# Side-chain replacements in a thymidine kinase minibinder

Target, thymidine kinase from Flavobacteriales: MVYILTGDIQTGKSYALNAWLKNKSNVVGLLSLCNTDGTRNFTDIRNKQTFSMHANDKDTEEQKIYVGRFIFSKLAFEMANSIIQFEVHQTDYTYLIVDELGKLELKQSGLYVSTRKLATKFEGETNTHLILVVRSALLDQVIEHYNLKPHKILHKADLKLL

Starting binder: VTEAERELFRIRYELFLQLEEEYMDKRDRGDPDGLPFTSDDFYRYWKFFIKMYDKLQAGDDEAFLEIFAEFLEELAEDA

Folding the sequences together gives this model.
């Protein structure tokens, strides 16, 4: 089944996901969380490992992604994409989470490489589910861009029903 | 961390991605038994790459080089 977890900016979707998965052993994928200092990390759910999304001063310009005031690492996104792609080929989970699809992915950048055909692998599945995190302002664009059919819309309060 | 050490890290990472792609391709064809490695091997190597990347990006050169040495020892034992 394909689920889309949506909500407005800063509604705590990723924190709700993080709280929800702590009591589960069958959840894999990628979280994107904001630290208290405003920096952002990816979290590999299976390995429980967190890594910075941000570029280092010694990275070349070709290794950087500029998003507003943020300078992200292309290598961080390559690692995130590889984690997602590898988990798709595994069978030992119930939920695969991709947090978050946004403006980078609408430009075929960021996590797009691992996610462009991801939903088709889950649309017919009854025992394995994909959860895509998308803010409400981008929801219609992401549905069209990824050609998502069929799917179910969730809000953070609905996580308790899974 | 020297430019040579950063380049060696990138070379090892690119080789790992090629091996992962071959693994995934054989899984898609339903022939995982024809691989010299398992999914647990890839998870173990992912743990090393994530740790090395995180220390490198934080500028913690001492930790990066320590983890890189451990990674190279793991590769030698697997050979």
């Amino acid at each position: 089944m394909v689920y889309i977890l949506t909500g407005d900016i800063q509604t705590g979707k990723s924190y709700a996901l993080n709280a929800w998965l702590k009591n589960k052993s069958n959840v894999v994928g990628l979280l994107s969380l904001c630290n208290t200092d405003g920096t952002r990390n990816f979290t590999d759910i299976r390995n429980k490992q967190t890594f910075s999304m941000h570029a280092n001063d010694k990275d070349t310009e070709e290794q950087k992604i500029y998003v507003g005031r943020f300078i992200f690492s292309k290598l961080a996104f390559e690692m995130a994409n590889s984690i997602i792609q590898f988990e798709v080929h595994q069978t030992d989970y119930t939920y695969l989470i991709v947090d978050e699809l946004g403006k980078l992915e609408l430009k075929q950048s960021g996590l797009y490489v691992s996610t462009r055909k991801l939903a088709t692998k889950f649309e017919g599945e009854t025992n394995t589910h994909l959860i895509l995190v998308v803010r409400s302002a981008l929801l219609d664009q992401v549905i069209e861009h990824y050609n998502l059919k069929p799917h179910k819309i969730l809000h953070k309060a609905d996580l308790k029903l899974l | 961390v020297t430019e040579a050490e950063r380049e060696l890290f990138r070379i090892r990472y690119e080789l790992f991605l090629q091996l992962e792609e071959e693994y995934m391709d054989k899984r898609d064809r339903g022939d995982p038994d024809g691989l010299p490695f398992t999914s647990d091997d890839f998870y173990r190597y992912w743990k090393f790459f994530i740790k090395m990347y995180d220390k490198l990006q934080a500028g913690d050169d001492e930790a990066f080089l320590e983890i890189f040495a451990e990674f190279l020892e793991e590769l030698a034992e697997d050979a």

All structures and binding effects here came from computation, not experiment.

## Round 1: E20D/D28E

In the binder's first helix, E20 rested against target F86 and D28 hydrogen-bonded to target H89. Changing their lengths was predicted to diminish binding. No reliable pose emerged, so neither replacement could be singled out.

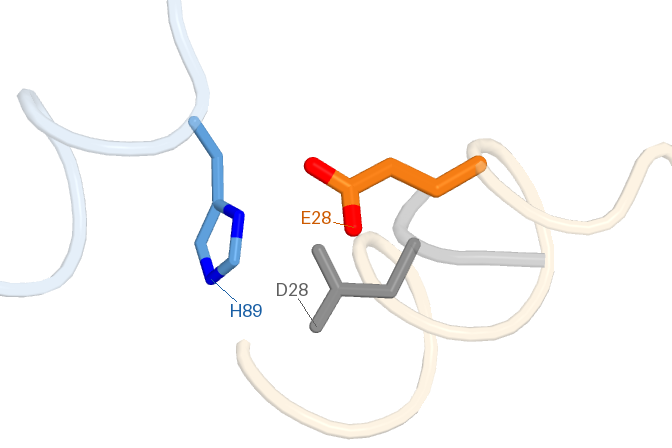
D28E beside target H89, with the old side chain gray, the new one orange and target residues blue. Dashes in these pictures mark polar contacts in a single prediction; the text follows the consensus of the predictions, so the two can differ.

## Round 2: M24F/G59D

Binder M24 lay against target F86 and H89, while loop residue G59 grazed target N56. The pair was predicted to be harmful. The binding geometry was uncertain, though a rigid ring or a new charge might have fitted poorly.

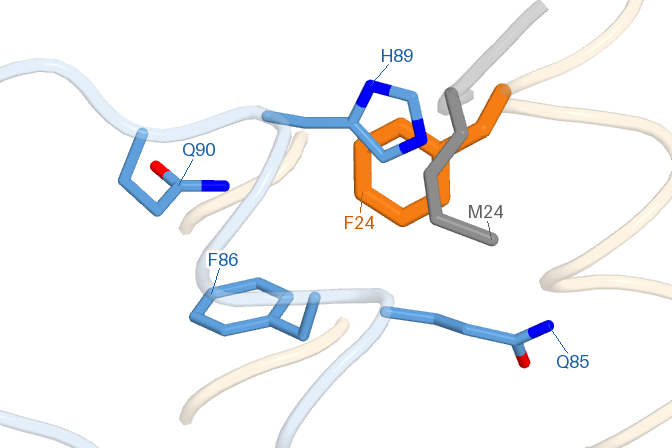
M24F with target Q85, F86, H89 and Q90.

## Round 3: F9V/Y23H

On the first helix, F9 brushed target L75 and Y23 leaned on target F86. Predicted binding diminished with these replacements. Smaller side chains may have covered less hydrophobic surface, but no dependable pose confirmed this.

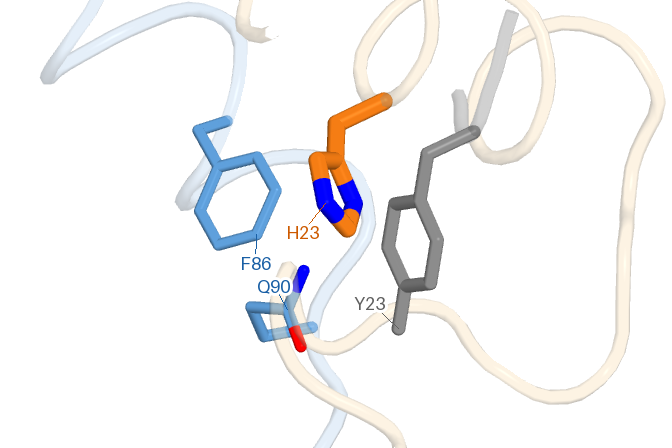
Y23H overlaid on the incumbent's pose, near target F86 and Q90.

## Round 4: R27H/W46H

Binder R27 hydrogen-bonded to target Q90 and the H89 backbone, while W46, on the second helix, covered target M79 and S82. Introducing both histidines was predicted to be harmful. The complex was poorly defined; perhaps histidine lacked the reach needed at either site.

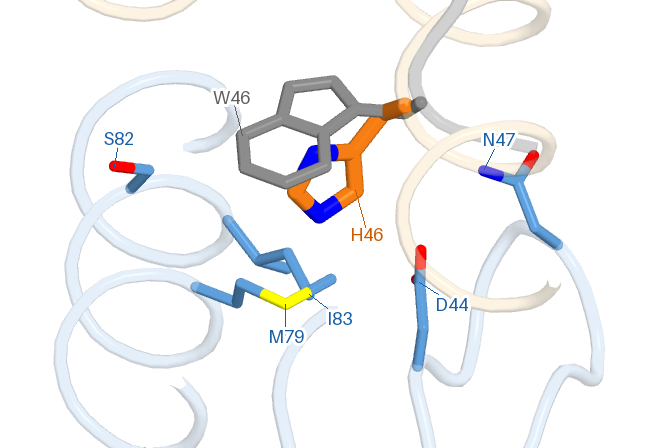
W46H overlaid on the incumbent's pose, near target D44, M79, S82 and I83.

## Round 5: Y43E/K51I

On the second helix, Y43 hydrogen-bonded to target R46 and E87 and packed against both and F86, whereas K51 only skimmed target Q49. The combination was predicted to diminish binding. Its pose was unresolved, but glutamate might have been repelled by target E87.

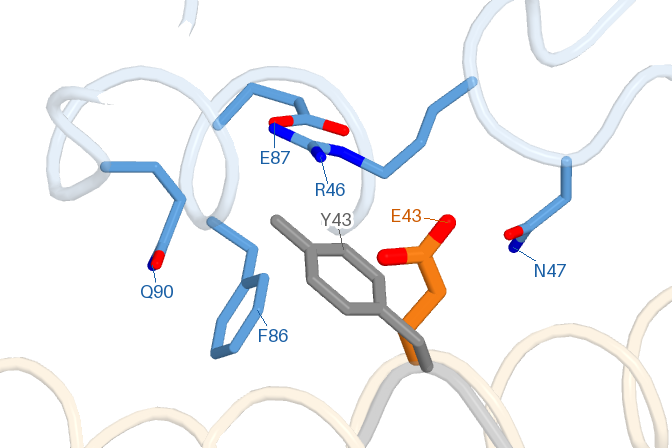
Y43E overlaid on the incumbent's pose, near target R46, F86 and E87.

## Round 6: R27L/Y43L

Leucines replaced binder R27 and Y43, removing side chains that hydrogen-bonded to target H89 and Q90, and to target R46 and E87, respectively. This was predicted to be harmful, and the starting design remained the incumbent. Leucine's inability to form those bonds was a plausible cause, although no trustworthy pose was available.

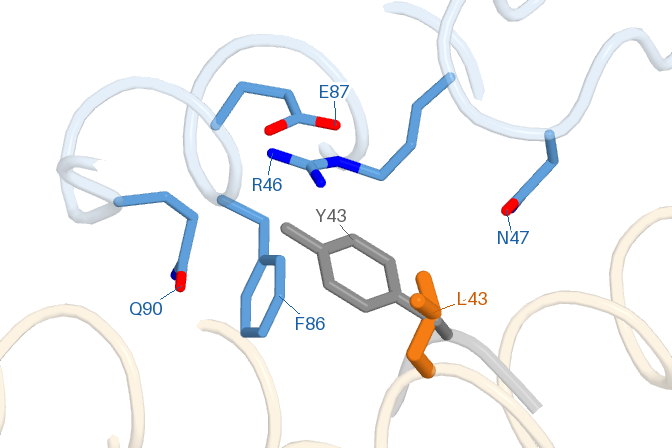
Y43L overlaid on the incumbent's pose, near target R46, F86 and E87.

## Round 7: E20N/R27K

Binder E20 sat against target F86, and R27 bonded to target H89 and Q90. Together, the replacements were predicted to boost binding, and this design became the incumbent.

N20 only grazed target S82 and F86, K27 only brushed target H89, and binder M24 lost its packing on F86. These sparser contacts did not explain the gain.

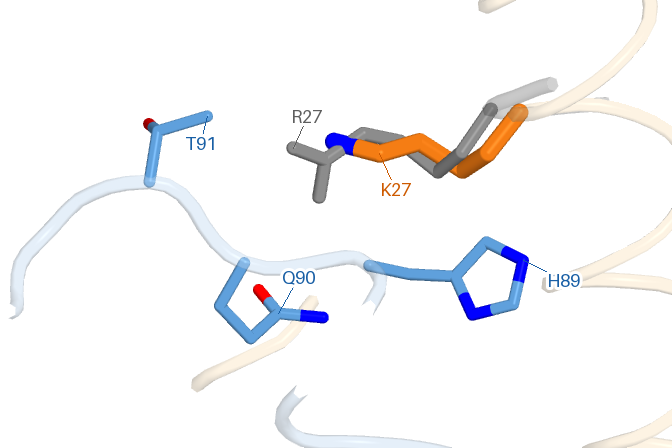
R27K with target H89, Q90 and T91.

## Round 8: F42N

The ring of binder F42, on the second helix, lay against target F86. Asparagine was predicted to be very harmful. No credible pose resulted, but this lone replacement suggested that a small polar amide was a poor partner for the target's aromatic ring.

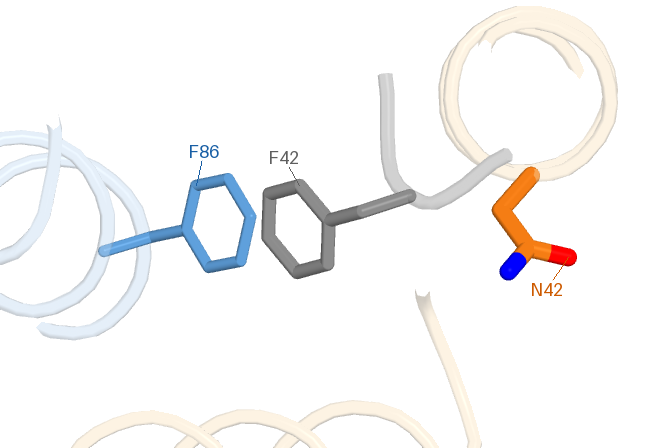
F42N overlaid on the incumbent's pose, beside target F86.

## Round 9: K47E

Binder K47 packed against target N47 and Q49, and its backbone hydrogen-bonded to Q49. Reversing its charge was predicted to diminish binding sharply. The pose was uncertain; a carboxylate may have been unwelcome in a region that included the target's acidic D44.

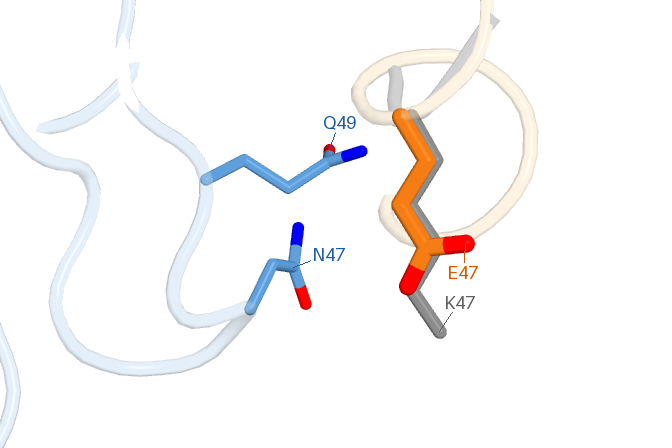
K47E with target N47 and Q49.

## Round 10: F42V/D54E

Binder F42 contacted target F86, while D54, farther along the second helix, packed on target F51 and hydrogen-bonded to the S52 backbone. The pair was predicted to be harmful.

V42 and E54 kept those contacts, and binder K27 even gained hydrogen bonds to target H89 and Q90, so the contacts left the loss unexplained. Valine possibly covered F86 less fully.

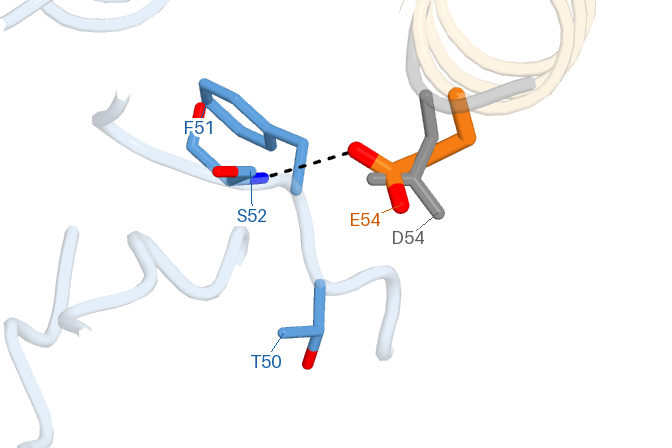
D54E with target T50, F51 and S52.

## Round 11: D54N

Asparagine removed the charge from binder D54, which met target F51 and the S52 backbone. The replacement was predicted to be harmless but no improvement, and was not kept. N54 still packed on F51 and bonded to the target's T50 backbone instead, suggesting that the charge was dispensable.

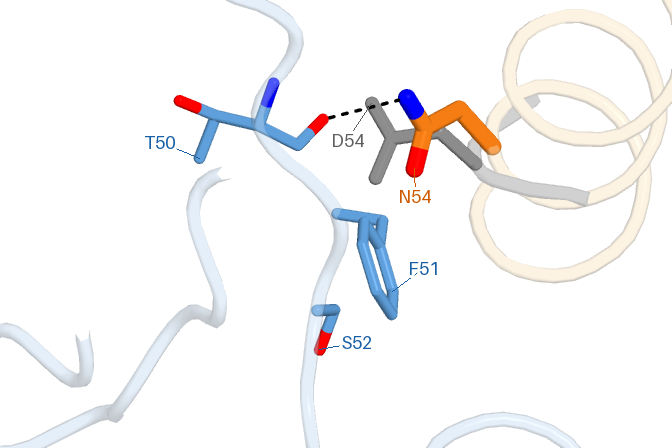
D54N with target T50, F51 and S52.

## Round 12: K47V

Valine replaced binder K47, which lay against target N47 and Q49. It was predicted to be helpful and joined E20N/R27K in the incumbent.

V47 kept the packing without the backbone hydrogen bond. Elsewhere, binder N20 and M24 settled against target F86, and K27 bonded to target Q90. Given the glutamate result, this site seemed to prefer compact, nonpolar packing to either charge.

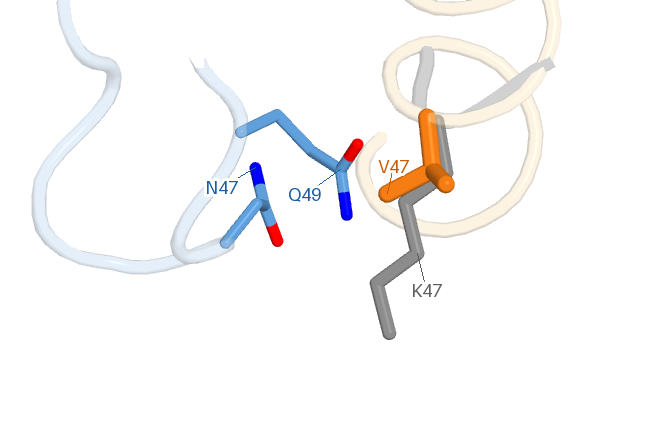
K47V with target N47 and Q49.

## Round 13: Y13N/D28N

On the first helix, Y13 covered target L75 and M79, and D28 hydrogen-bonded to target H89. A large drop in binding was predicted for the paired asparagines. Losing the ring over that hydrophobic patch was a likely cause, but the pose was unreliable and D28N could have contributed.

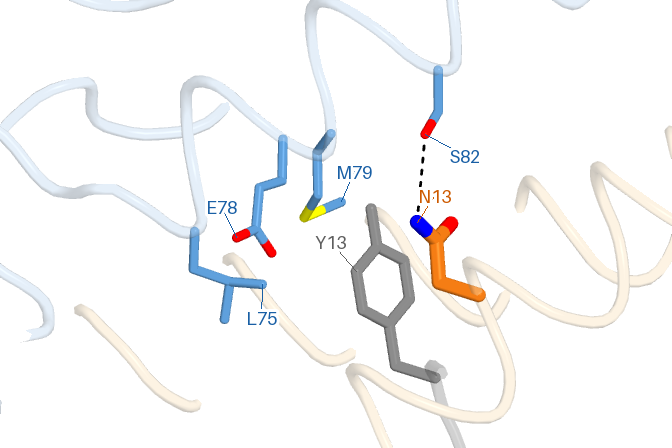
Y13N with target L75, E78, M79 and S82.

## Round 14: R6L/D54N

Binder R6, early in the first helix, lay against the like-charged target K58, while D54 met target F51 and S52. This combination was predicted to be essentially neutral, so the incumbent stayed.

L6 made no stable target contact, and N54 again bonded to the target's T50 backbone. Any relief from repulsion may have been offset by lost contacts, including binder Q57's hydrogen bond to target D59.

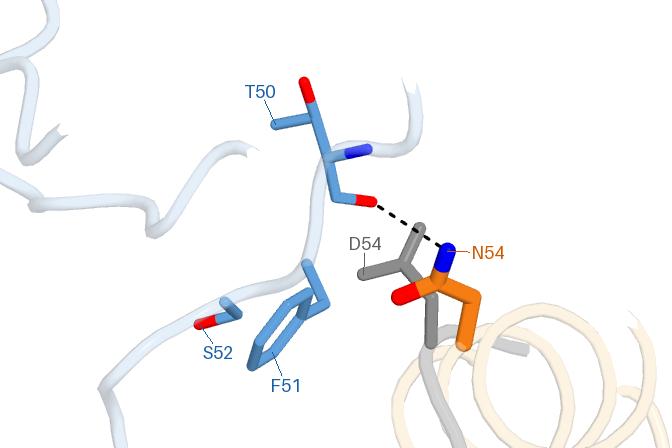
D54N with target T50, F51 and S52.

## Round 15: M24L/W46R

Binder M24 packed on target F86 and H89, while W46 now rested only on target S82. The pair was predicted to boost binding greatly and became the incumbent.

L24 preserved methionine's contacts. Binder R46 formed salt bridges with target D44 and E87 and packed against target M79 and I83, despite the nearby like charge of the target's own R46. Binder R10 and Y13 also gained hydrogen bonds to target Q63 and the L75 backbone, respectively.

Arginine's long stem and charged tip probably suited this mixed hydrophobic and acidic site, which histidine might not have spanned. Neither replacement was tested alone, however, so the credit remained shared.

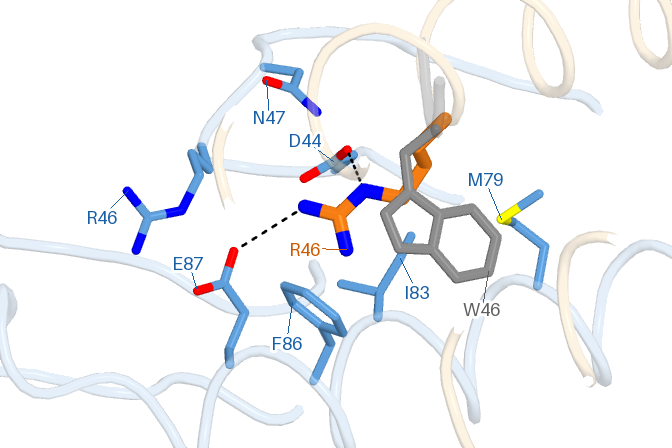
W46R with target D44, R46, M79, I83 and E87.

## What the predictions favored

The best design carried E20N/M24L/R27K/W46R/K47V and was predicted to bind far better than the start, with a confidently modelled interface.

Final binder: VTEAERELFRIRYELFLQLNEEYLDKKDRGDPDGLPFTSDDFYRYRVFFIKMYDKLQAGDDEAFLEIFAEFLEELAEDA

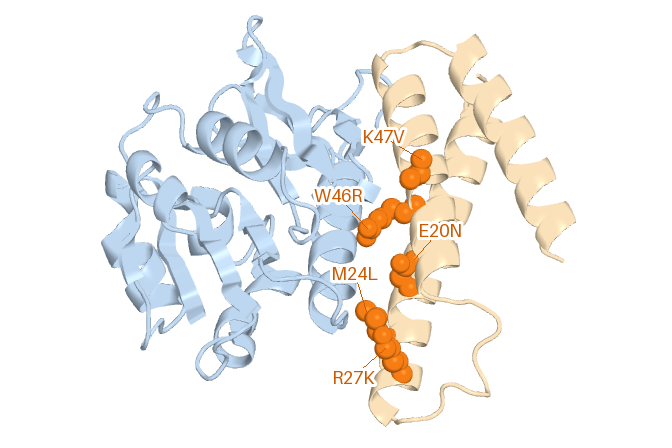
The final complex, with the target pale blue, the binder pale orange and side chains that differ from the start as orange spheres.

The predictions favored surrounding target F86 with aromatic or hydrophobic side chains at binder positions 23, 24, 42 and 43. Binder Y13, I50 and Y53 covered the patch formed by target F51, L75 and M79. Position 46 appeared to suit a long cation reaching target D44 and E87, and position 47 a small nonpolar residue.

Around the edges, the favored design placed neutral asparagine at binder position 20 and hydrogen-bonding side chains at 27, 28 and 57. Position 54 accepted either aspartate or asparagine.

The clearest things to avoid were a small polar residue at binder position 42 and a negative charge at 47. Giving up Y13, Y23 or Y43 also looked unfavorable, although that evidence came only from paired replacements.